# Side-chain swaps in a minibinder against RidA

## The starting design

The target is the enamine deaminase RidA from Bradyrhizobium. Every structure and binding effect described here comes from computation, not experiment.

Target sequence: MVKRILPYEGLLHEVVEHAGVLYIGGIVPEDTSQDMSGQANDVLGQLSRLLDTLGSDMANVLQVTIFMTDLSEKAAFNAAWKAHFAGAHLPARAAVGVADLGPDVKLEMTAIAARVGAA

Starting binder: HLSEEEREREERLLRRIRELAEEFEELLEEVKEAKARGGDLSEFRERLEELKKKKEEVAEPYSSAPRRVRARGRAWMAEIYIVAEEIEELLQ

Predicted structure:
Amino acid sequence: MVKRILPYEGLLHEVVEHAGVLYIGGIVPEDTSQDMSGQANDVLGQLSRLLDTLGSDMANVLQVTIFMTDLSEKAAFNAAWKAHFAGAHLPARAAVGVADLGPDVKLEMTAIAARVGAA
Amino acid sequence: HLSEEEREREERLLRRIRELAEEFEELLEEVKEAKARGGDLSEFRERLEELKKKKEEVAEPYSSAPRRVRARGRAWMAEIYIVAEEIEELLQ
Repeated sequence: MVKRILPYEGLLHEVVEHAGVLYIGGIVPEDTSQDMSGQANDVLGQLSRLLDTLGSDMANVLQVTIFMTDLSEKAAFNAAWKAHFAGAHLPARAAVGVADLGPDVKLEMTAIAARVGAA
Repeated sequence: HLSEEEREREERLLRRIRELAEEFEELLEEVKEAKARGGDLSEFRERLEELKKKKEEVAEPYSSAPRRVRARGRAWMAEIYIVAEEIEELLQ
């Protein structure tokens, strides 16, 4: 069945699981005073910790979508990105430019991951 | 920016969430141990319901908290929901 984890503001759940697949809502940086590299490490670290709690890990990430307010900073994002994934475990990915993500937010990220041991 | 009162309120919320996650983990371990020994599970339902009330008490302020607070507490909150469901399943 569908499991809905961690309701937020009556508008969504931060995680939905179905058939061993985890659908993770948008993650934004905790500390928006940082540059793209810092904000990227912030959101990727948040993803890693959340996956660990959910019975998954970065090696089981299937798909990531990244929204950025300034695609000229994509190289800085990519450097942080490579530090968080082994090359054999790189997921499907899209990075998309958007007009605004709120004050000082440079990126927001969503992810889909497989739970470890799901058959 | 945050006032000192707001920071203290946020730190208290995060501490309550972390401690509640620990309480759920402890209950889960007790239930698992009792079940493995074929023991009586009847007392655990009431204890689970007590922790679920605490979950409700933190869930609303967490849901309304700023994103920086939610980022810090997200894994603990997710753990609370997951462990609560696991205990429910074990008690059925």

The 92-residue helical binder meets the target mainly through helix 3. Binder M77, Y81, I82 and E85 lie along target K3 to P7, a strand running into a loop, with I82 also reaching target helix residues T53 and L54. Binder R70 and R74 form salt bridges with target E14, while R67, R68, A71 and R72 face the target loop from V28 to E30. Helix 2 contributes Y62 and S63.

Swaps always refer to the binder. Each variant is compared with the parent sequence, meaning the best design up to that point.

## Helix 3 and the surface around target E14

The first variant combines R74Y and I82K. Besides pairing with target E14, R74 hydrogen-bonds to target Q46 and rests against L50; I82 contacts target I5, T53 and L54. The variant is dropped, with worse predicted binding. It cannot be placed reliably on the target, plausibly because it removes a charge pair and brings a lysine to a largely nonpolar patch.

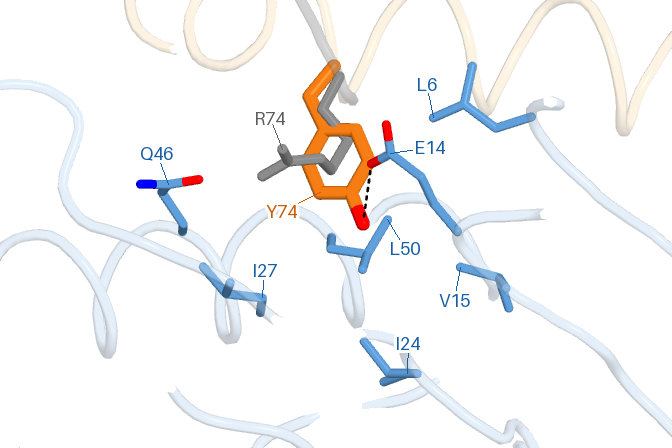
R74Y near target E14, Q46 and L50, with the old side chain in gray, the new one in orange and target residues in blue. Here and below, any dashes link polar atoms that lie close in one sampled model; the discussion ignores those that don't recur across predictions.

Y62H, R74M and Y81M replace the same arginine and two tyrosines lying against target L6, with Y81 also touching P7. They render the binder less potent in prediction, and its position becomes uncertain. Methionine keeps much of arginine's reach but none of its charge, and less aromatic cover for target L6 may add to the cost.

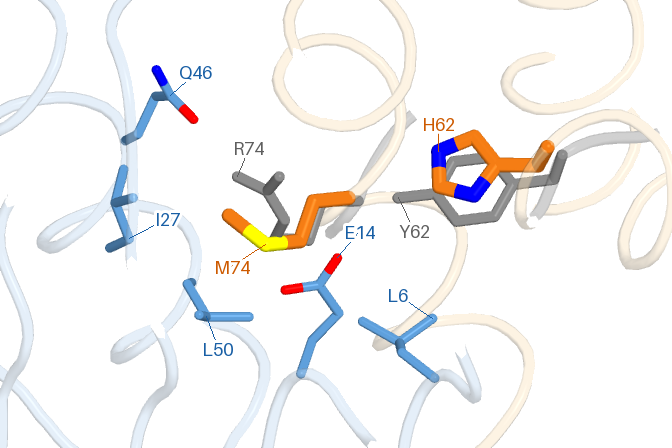
R74M and Y62H with target L6, E14, Q46 and L50.

R68K, R70E and A78R alter a contact with target E30, an arginine touching target Y8 and E14, and an alanine that grazes target I5, L6, L50 and T53. Once they are introduced, the predicted interaction weakens, and no dependable binding geometry emerges. E70 would face a like charge, while R78 would crowd a leucine-rich surface.

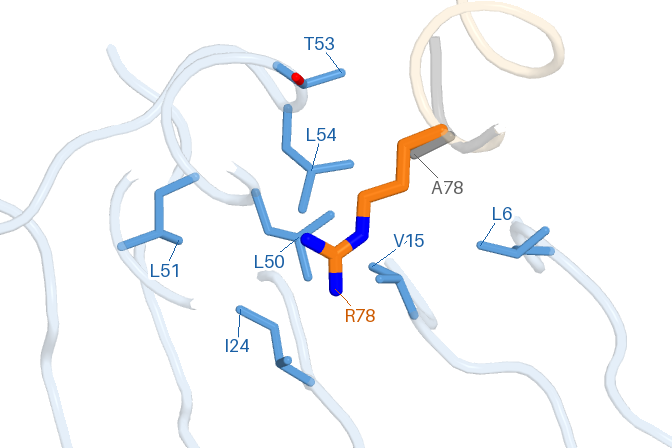
A78R, laid onto the parent's pose, with target L6, L50, T53 and L54.

R74E, A75N and E85D change the partner of target E14 and Q46, a faint contact with target R49 and T53, and a contact with target K3. This variant is discarded as a poorer predicted binder. Its placement is unresolved, and repulsion between E74 and target E14 is one likely contributor.

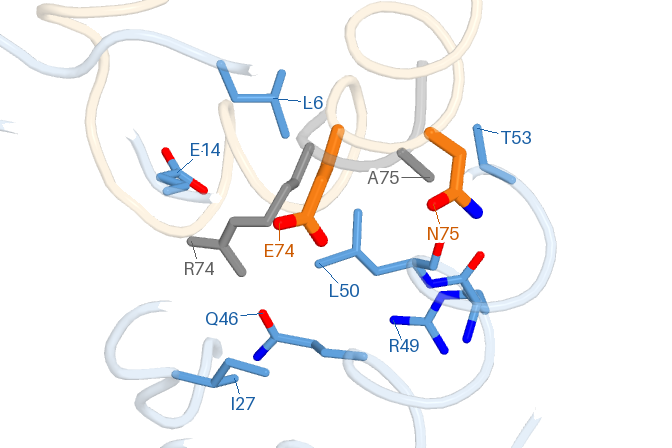
R74E and A75N with target E14, Q46, R49 and T53.

In the parent sequence, S63 hydrogen-bonds to the backbone of target E9, R68 leans on target E30, and E79 skims target T53. S63A, R68L and E79L leave predicted potency about the same, and the parent is retained. A63 loses the hydrogen bond, L68 meets target V28 and T32, and L79 settles against T53. The new packing may offset what is lost.

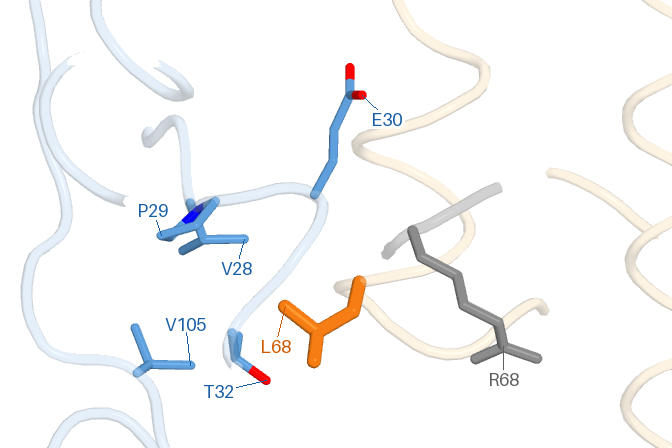
R68L beside target V28, E30 and T32.

S63K, R67N and R74Y replace residues that hydrogen-bond to the target at the E9 backbone, the P103 backbone and Q46, respectively. With these swaps the modelled interaction weakens. The binder finds no well-defined position, perhaps because several polar anchors, including a salt bridge to target E14, change at once.

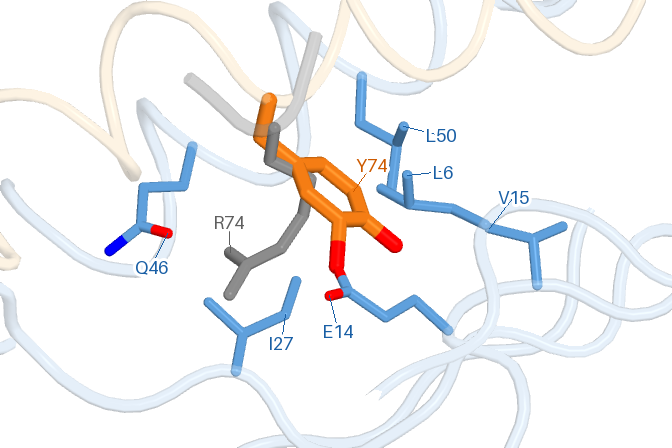
R74Y with target L6, E14, Q46 and L50.

R74Q and A78G exchange the arginine at target E14 and the alanine near target L6 and L50. The variant is set aside, since it is expected to bind worse. Again the complex is poorly defined. Glutamine is shorter than arginine and uncharged, and glycine tends to destabilize helices, so either could be responsible.

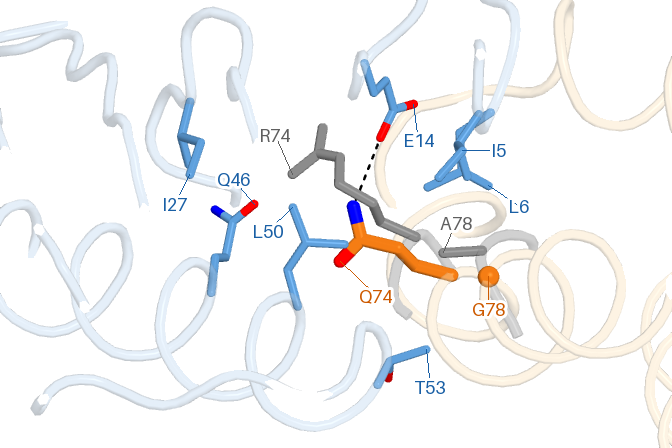
R74Q and A78G with target L6, E14, Q46 and L50.

## The target's N-terminal strand and adjoining helix

I82V, E85Y and E86D lie toward the end of helix 3, where I82 contacts target I5, T53 and L54, E85 contacts target K3, and E86 has no steady partner. They render the binder far more potent in prediction, and all three enter the parent sequence.

Y85 lies along target K3 and hydrogen-bonds to the R4 backbone. V82 touches its neighbors only lightly, and D86 remains unpaired. Binder A78 gains contact with target L6, and Y81 with I5, while S63 loses its hydrogen bond and R68 and R72 leave target E30. Closer seating on the strand may explain the gain, though no swap is isolated.

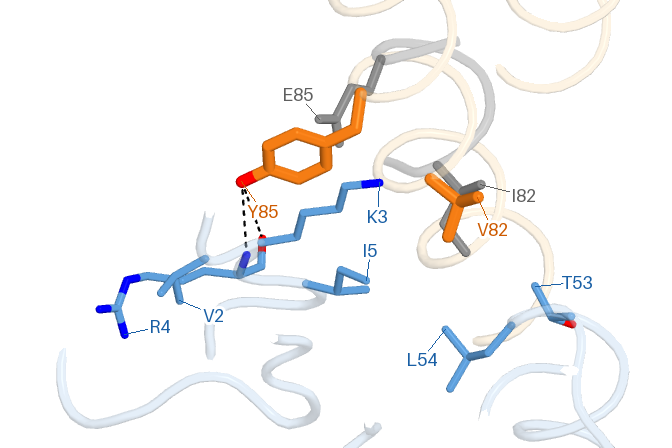
E85Y and I82V with target K3, R4, I5, T53 and L54.

S64L, A78F and Y85W enlarge a serine with no steady contact, the alanine now against target L6 and T53, and the tyrosine at target K3 and R4. Once they are introduced, predicted binding weakens. L64 brushes target G10, F78 spreads across target I5, L6, L50, T53 and L54, and W85 reaches target E17 and R115 but lacks the backbone hydrogen bond. The binder shifts, and R70 trades target E14 for E9. Larger rings may add contacts while spoiling the overall fit.

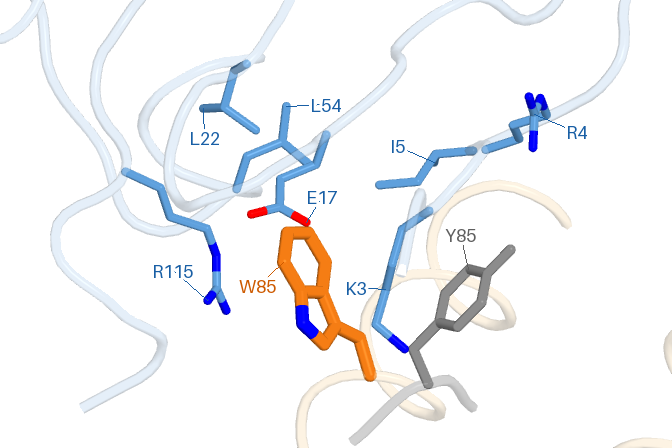
Y85W with target K3, R4, I5, E17 and R115.

S63Q and R74M replace a serine against target Y8 and the arginine engaging target L6, E14 and Q46. The variant is dropped for worse predicted binding. Q63 hydrogen-bonds to the backbone of target P7, but M74 merely rests on E14, and R70 also loses its salt bridge there. The missing polar interactions probably outweigh the new one.

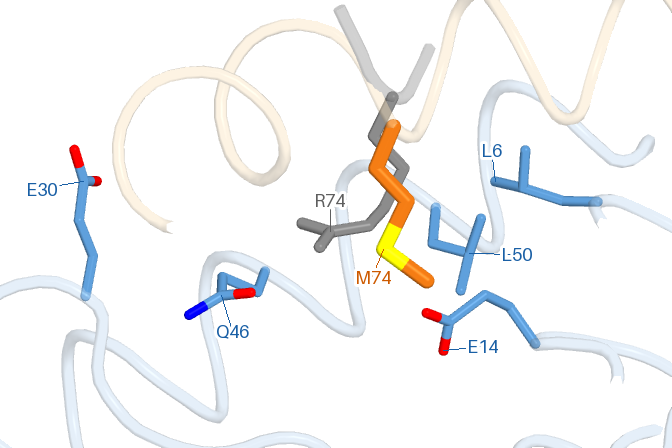
R74M with target L6, E14 and Q46.

V58I and E79A alter a helix 2 residue with no steady target contact and the glutamate skimming target T53. The binder is predicted to be neither more nor less potent, so the parent stays. I58 gains no partner and A79 remains marginal, suggesting that the glutamate contributes little.

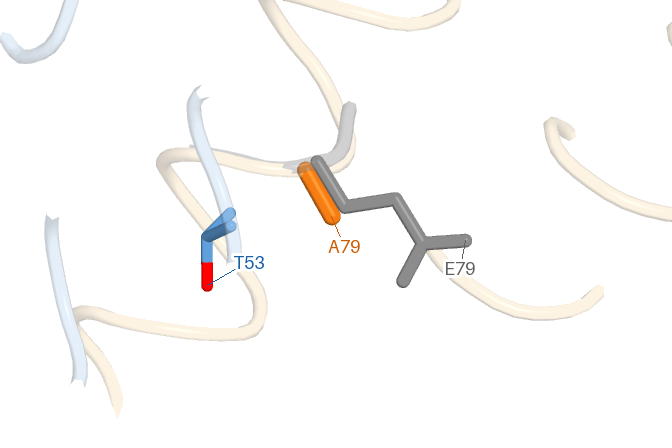
E79A beside target T53.

## The L6 to E9 loop and its flanks

A59Y and A75N replace a helix 2 alanine with no steady partner and a helix 3 alanine just touching target T53. With this pair the predicted interaction strengthens, and both swaps are carried forward. Y59 covers target L6 and P7 and hydrogen-bonds to the P7 backbone, while N75 lightly touches target R49, L50 and T53. Binder Y81 gains contact with target L6, although R70 loses its salt bridge to E14. Tyrosine suits a loop offering both nonpolar side chains and exposed backbone, making Y59 the likelier contributor.

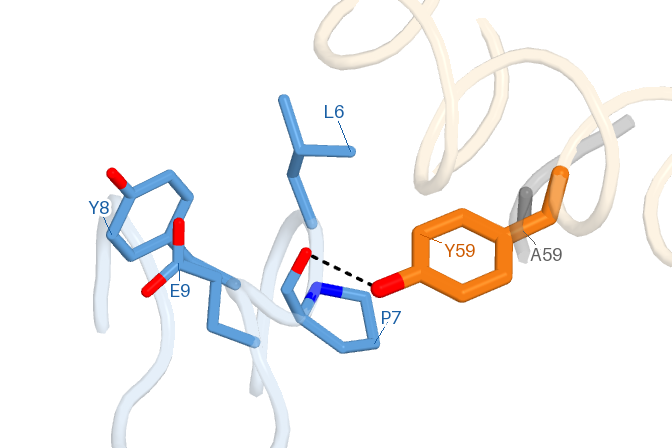
A59Y with target L6, P7, Y8 and E9.

A78F and Y81D change the alanine loosely facing target L6 and L50 and the tyrosine spanning target I5, L6 and P7. This variant is rejected, with far worse predicted binding. F78 reaches target E14 and V15, and D81 hydrogen-bonds to the L6 backbone, but Y59 loses its packing against L6. A carboxylate is probably a poor substitute for a ring on this nonpolar stretch, and F78 may disturb the seating.

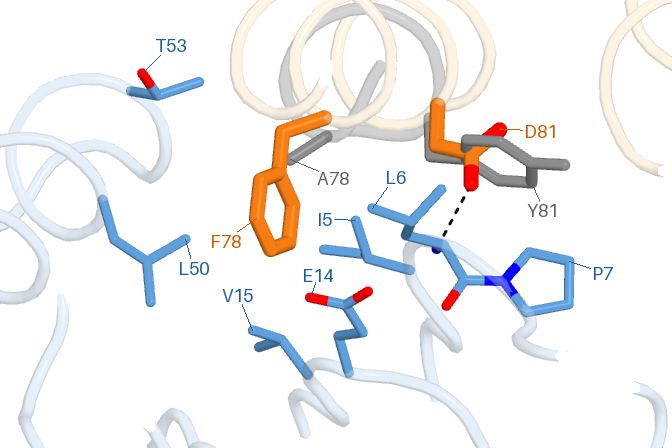
A78F and Y81D with target I5, L6, P7, E14, V15 and L50.

Y62D, A71S and Y85R replace a light contact with target L6, a contact with target E30, and the tyrosine at target K3 and R4. They render the binder much less potent in prediction. D62 sits near target E9 and R85 near target R115, both like-charge pairings, while S71 scarcely reaches E30. Repulsion may explain why the binder moves and Y59 loses its hydrogen bond to target P7.

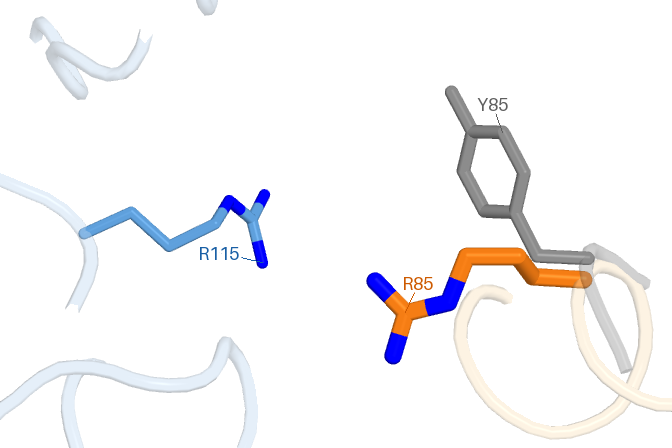
Y85R near target R115, with the parent binder laid onto the variant's pose.

R70F and E89D alter residues that now form salt bridges with target E9 and K3, respectively. Once they are introduced, the computed interaction weakens. D89 preserves its bridge, whereas F70 lies against target E14 and R74 loses its packing there. The ring, which cannot complement either glutamate's charge, is the more plausible cause.

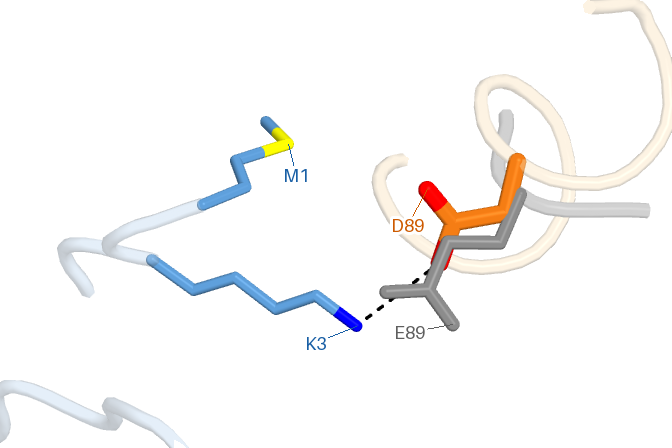
E89D with target M1 and K3.

M77G, Y85E and E89L remove the methionine against target L6, the tyrosine at target K3 and R4, and the glutamate paired with K3. The variant is dropped, being predicted to bind far worse. E85 takes over the salt bridge, L89 finds no steady partner, and G77 hardly touches L6. The binder shifts, with R67 gaining contacts at target G26, V28 and E108 as Y59 and Y81 lose some on the loop. These gains apparently cannot replace the hold on the N-terminal segment.

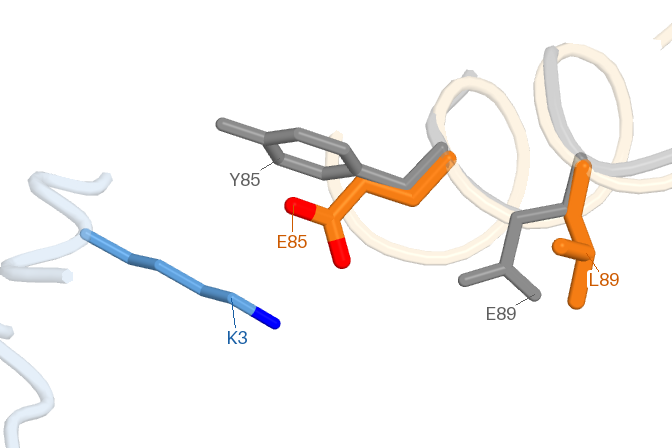
Y85E and E89L near target K3, with the parent binder laid onto the variant's pose.

## Helix 3 along target K3, Q46 and T53

E25K, E79L and E89D change a helix 1 residue with no steady target contact, the glutamate skimming target T53, and the partner of target K3. They render the binder more potent in prediction, and all three join the parent sequence. L79 rests against T53, D89 keeps its salt bridge, and K25 stays unengaged. Binder D86 gains a hydrogen bond to the backbone of target A119, while R74 loses its salt bridge to E14. Leucine suits threonine's methyl group, but E79L and E89D each appear in an earlier variant that does not improve, so credit remains uncertain.

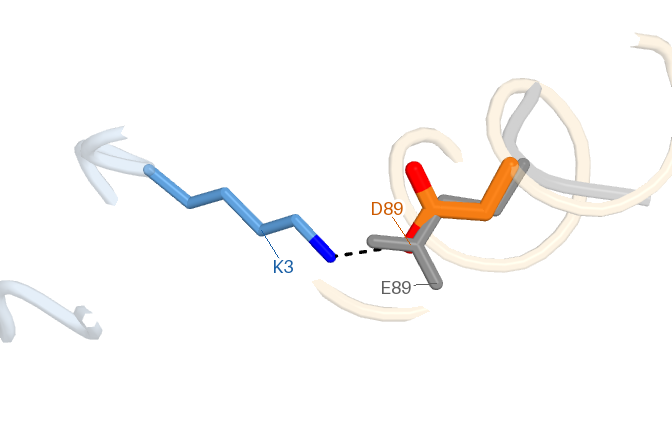
E89D beside target K3.

Y62R, A71S and R74Q replace a faint contact with target L6, the alanine against target E30, and the arginine that still touches target E14 and hydrogen-bonds to Q46. With these swaps the predicted interaction weakens greatly. R62 only grazes target E9, S71 loosens from E30, and Q74 lies against L6. The binder shifts, losing the R70 salt bridge to target E9 and the D86 bond to A119. Losing the link to Q46 may help unsettle it.

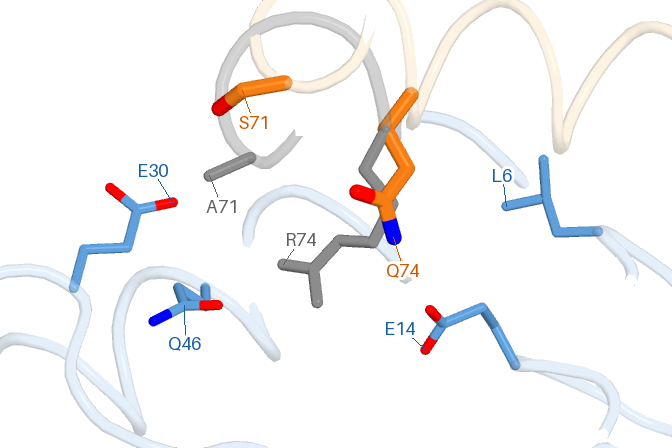
R74Q and A71S with target L6, E14, E30 and Q46.

A71P, R74Q and L79K alter contacts with target E30, with E14 and Q46, and with T53. The variant is discarded for worse predicted binding. Q74 hydrogen-bonds to target E14 instead of Q46, and K79 keeps contact with T53 and bonds to its backbone. P71 has little contact with E30, and D86 loses target A119. Proline may distort helix 3, and glutamine may be too short to serve both of arginine's partners.

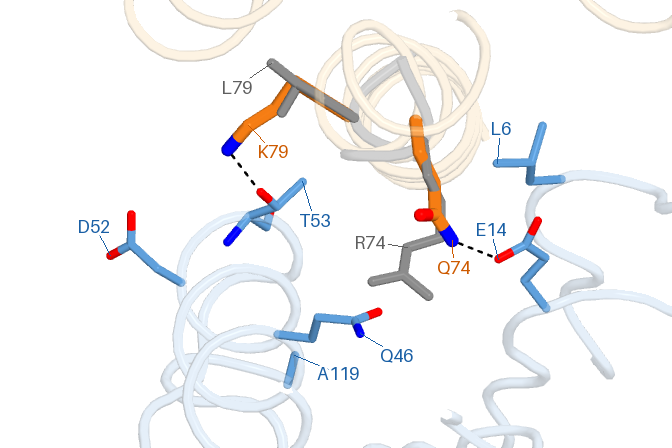
R74Q and L79K with target E14, Q46 and T53.

## What the target wants from a binder

The best design carries E25K, A59Y, A75N, E79L, I82V, E85Y, E86D and E89D. It is predicted to bind far better than the starting design, with a confidently modelled interface.

Final binder: HLSEEEREREERLLRRIRELAEEFKELLEEVKEAKARGGDLSEFRERLEELKKKKEEVYEPYSSAPRRVRARGRNWMALIYVVAYDIEDLLQ

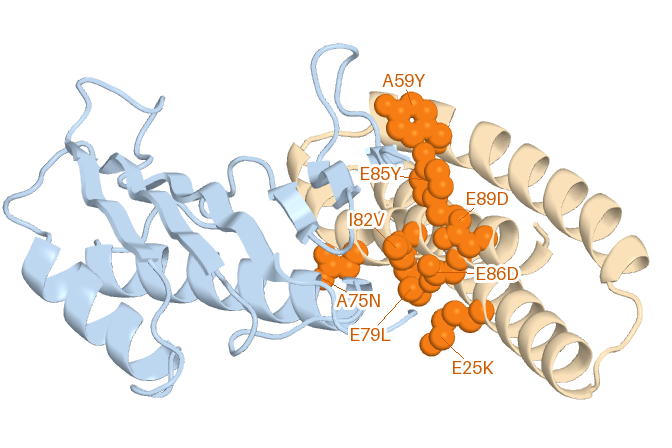
The final complex, with the target in pale blue, the binder in pale orange and side chains that differ from the start as orange spheres.

Because swaps come in groups, preferences at single positions are inferences. The predictions favor aromatic and nonpolar cover for target K3 to P7. Tyrosines at binder positions 59 and 85 combine packing with backbone hydrogen bonds, while Y81 and M77 cover target L6. Binder V82 fits against target I5 and L54, with N75 at L50 and L79 at T53.

Around this core, the predictions favor arginine at binder position 74, reaching target E14 and Q46. Every variant replacing it fares worse, although its salt bridge appears dispensable. Arginine also suits position 70, beside target Y8 and E9, and acidic residues at 86 and 89 complement target R115 and K3.

Alanine is favored at binder positions 71 and 78, where no replacement appears in an improved variant. The predictions argue against bulk at 78, charged replacements for the tyrosines at 62, 81 and 85, and glycine or proline within helix 3.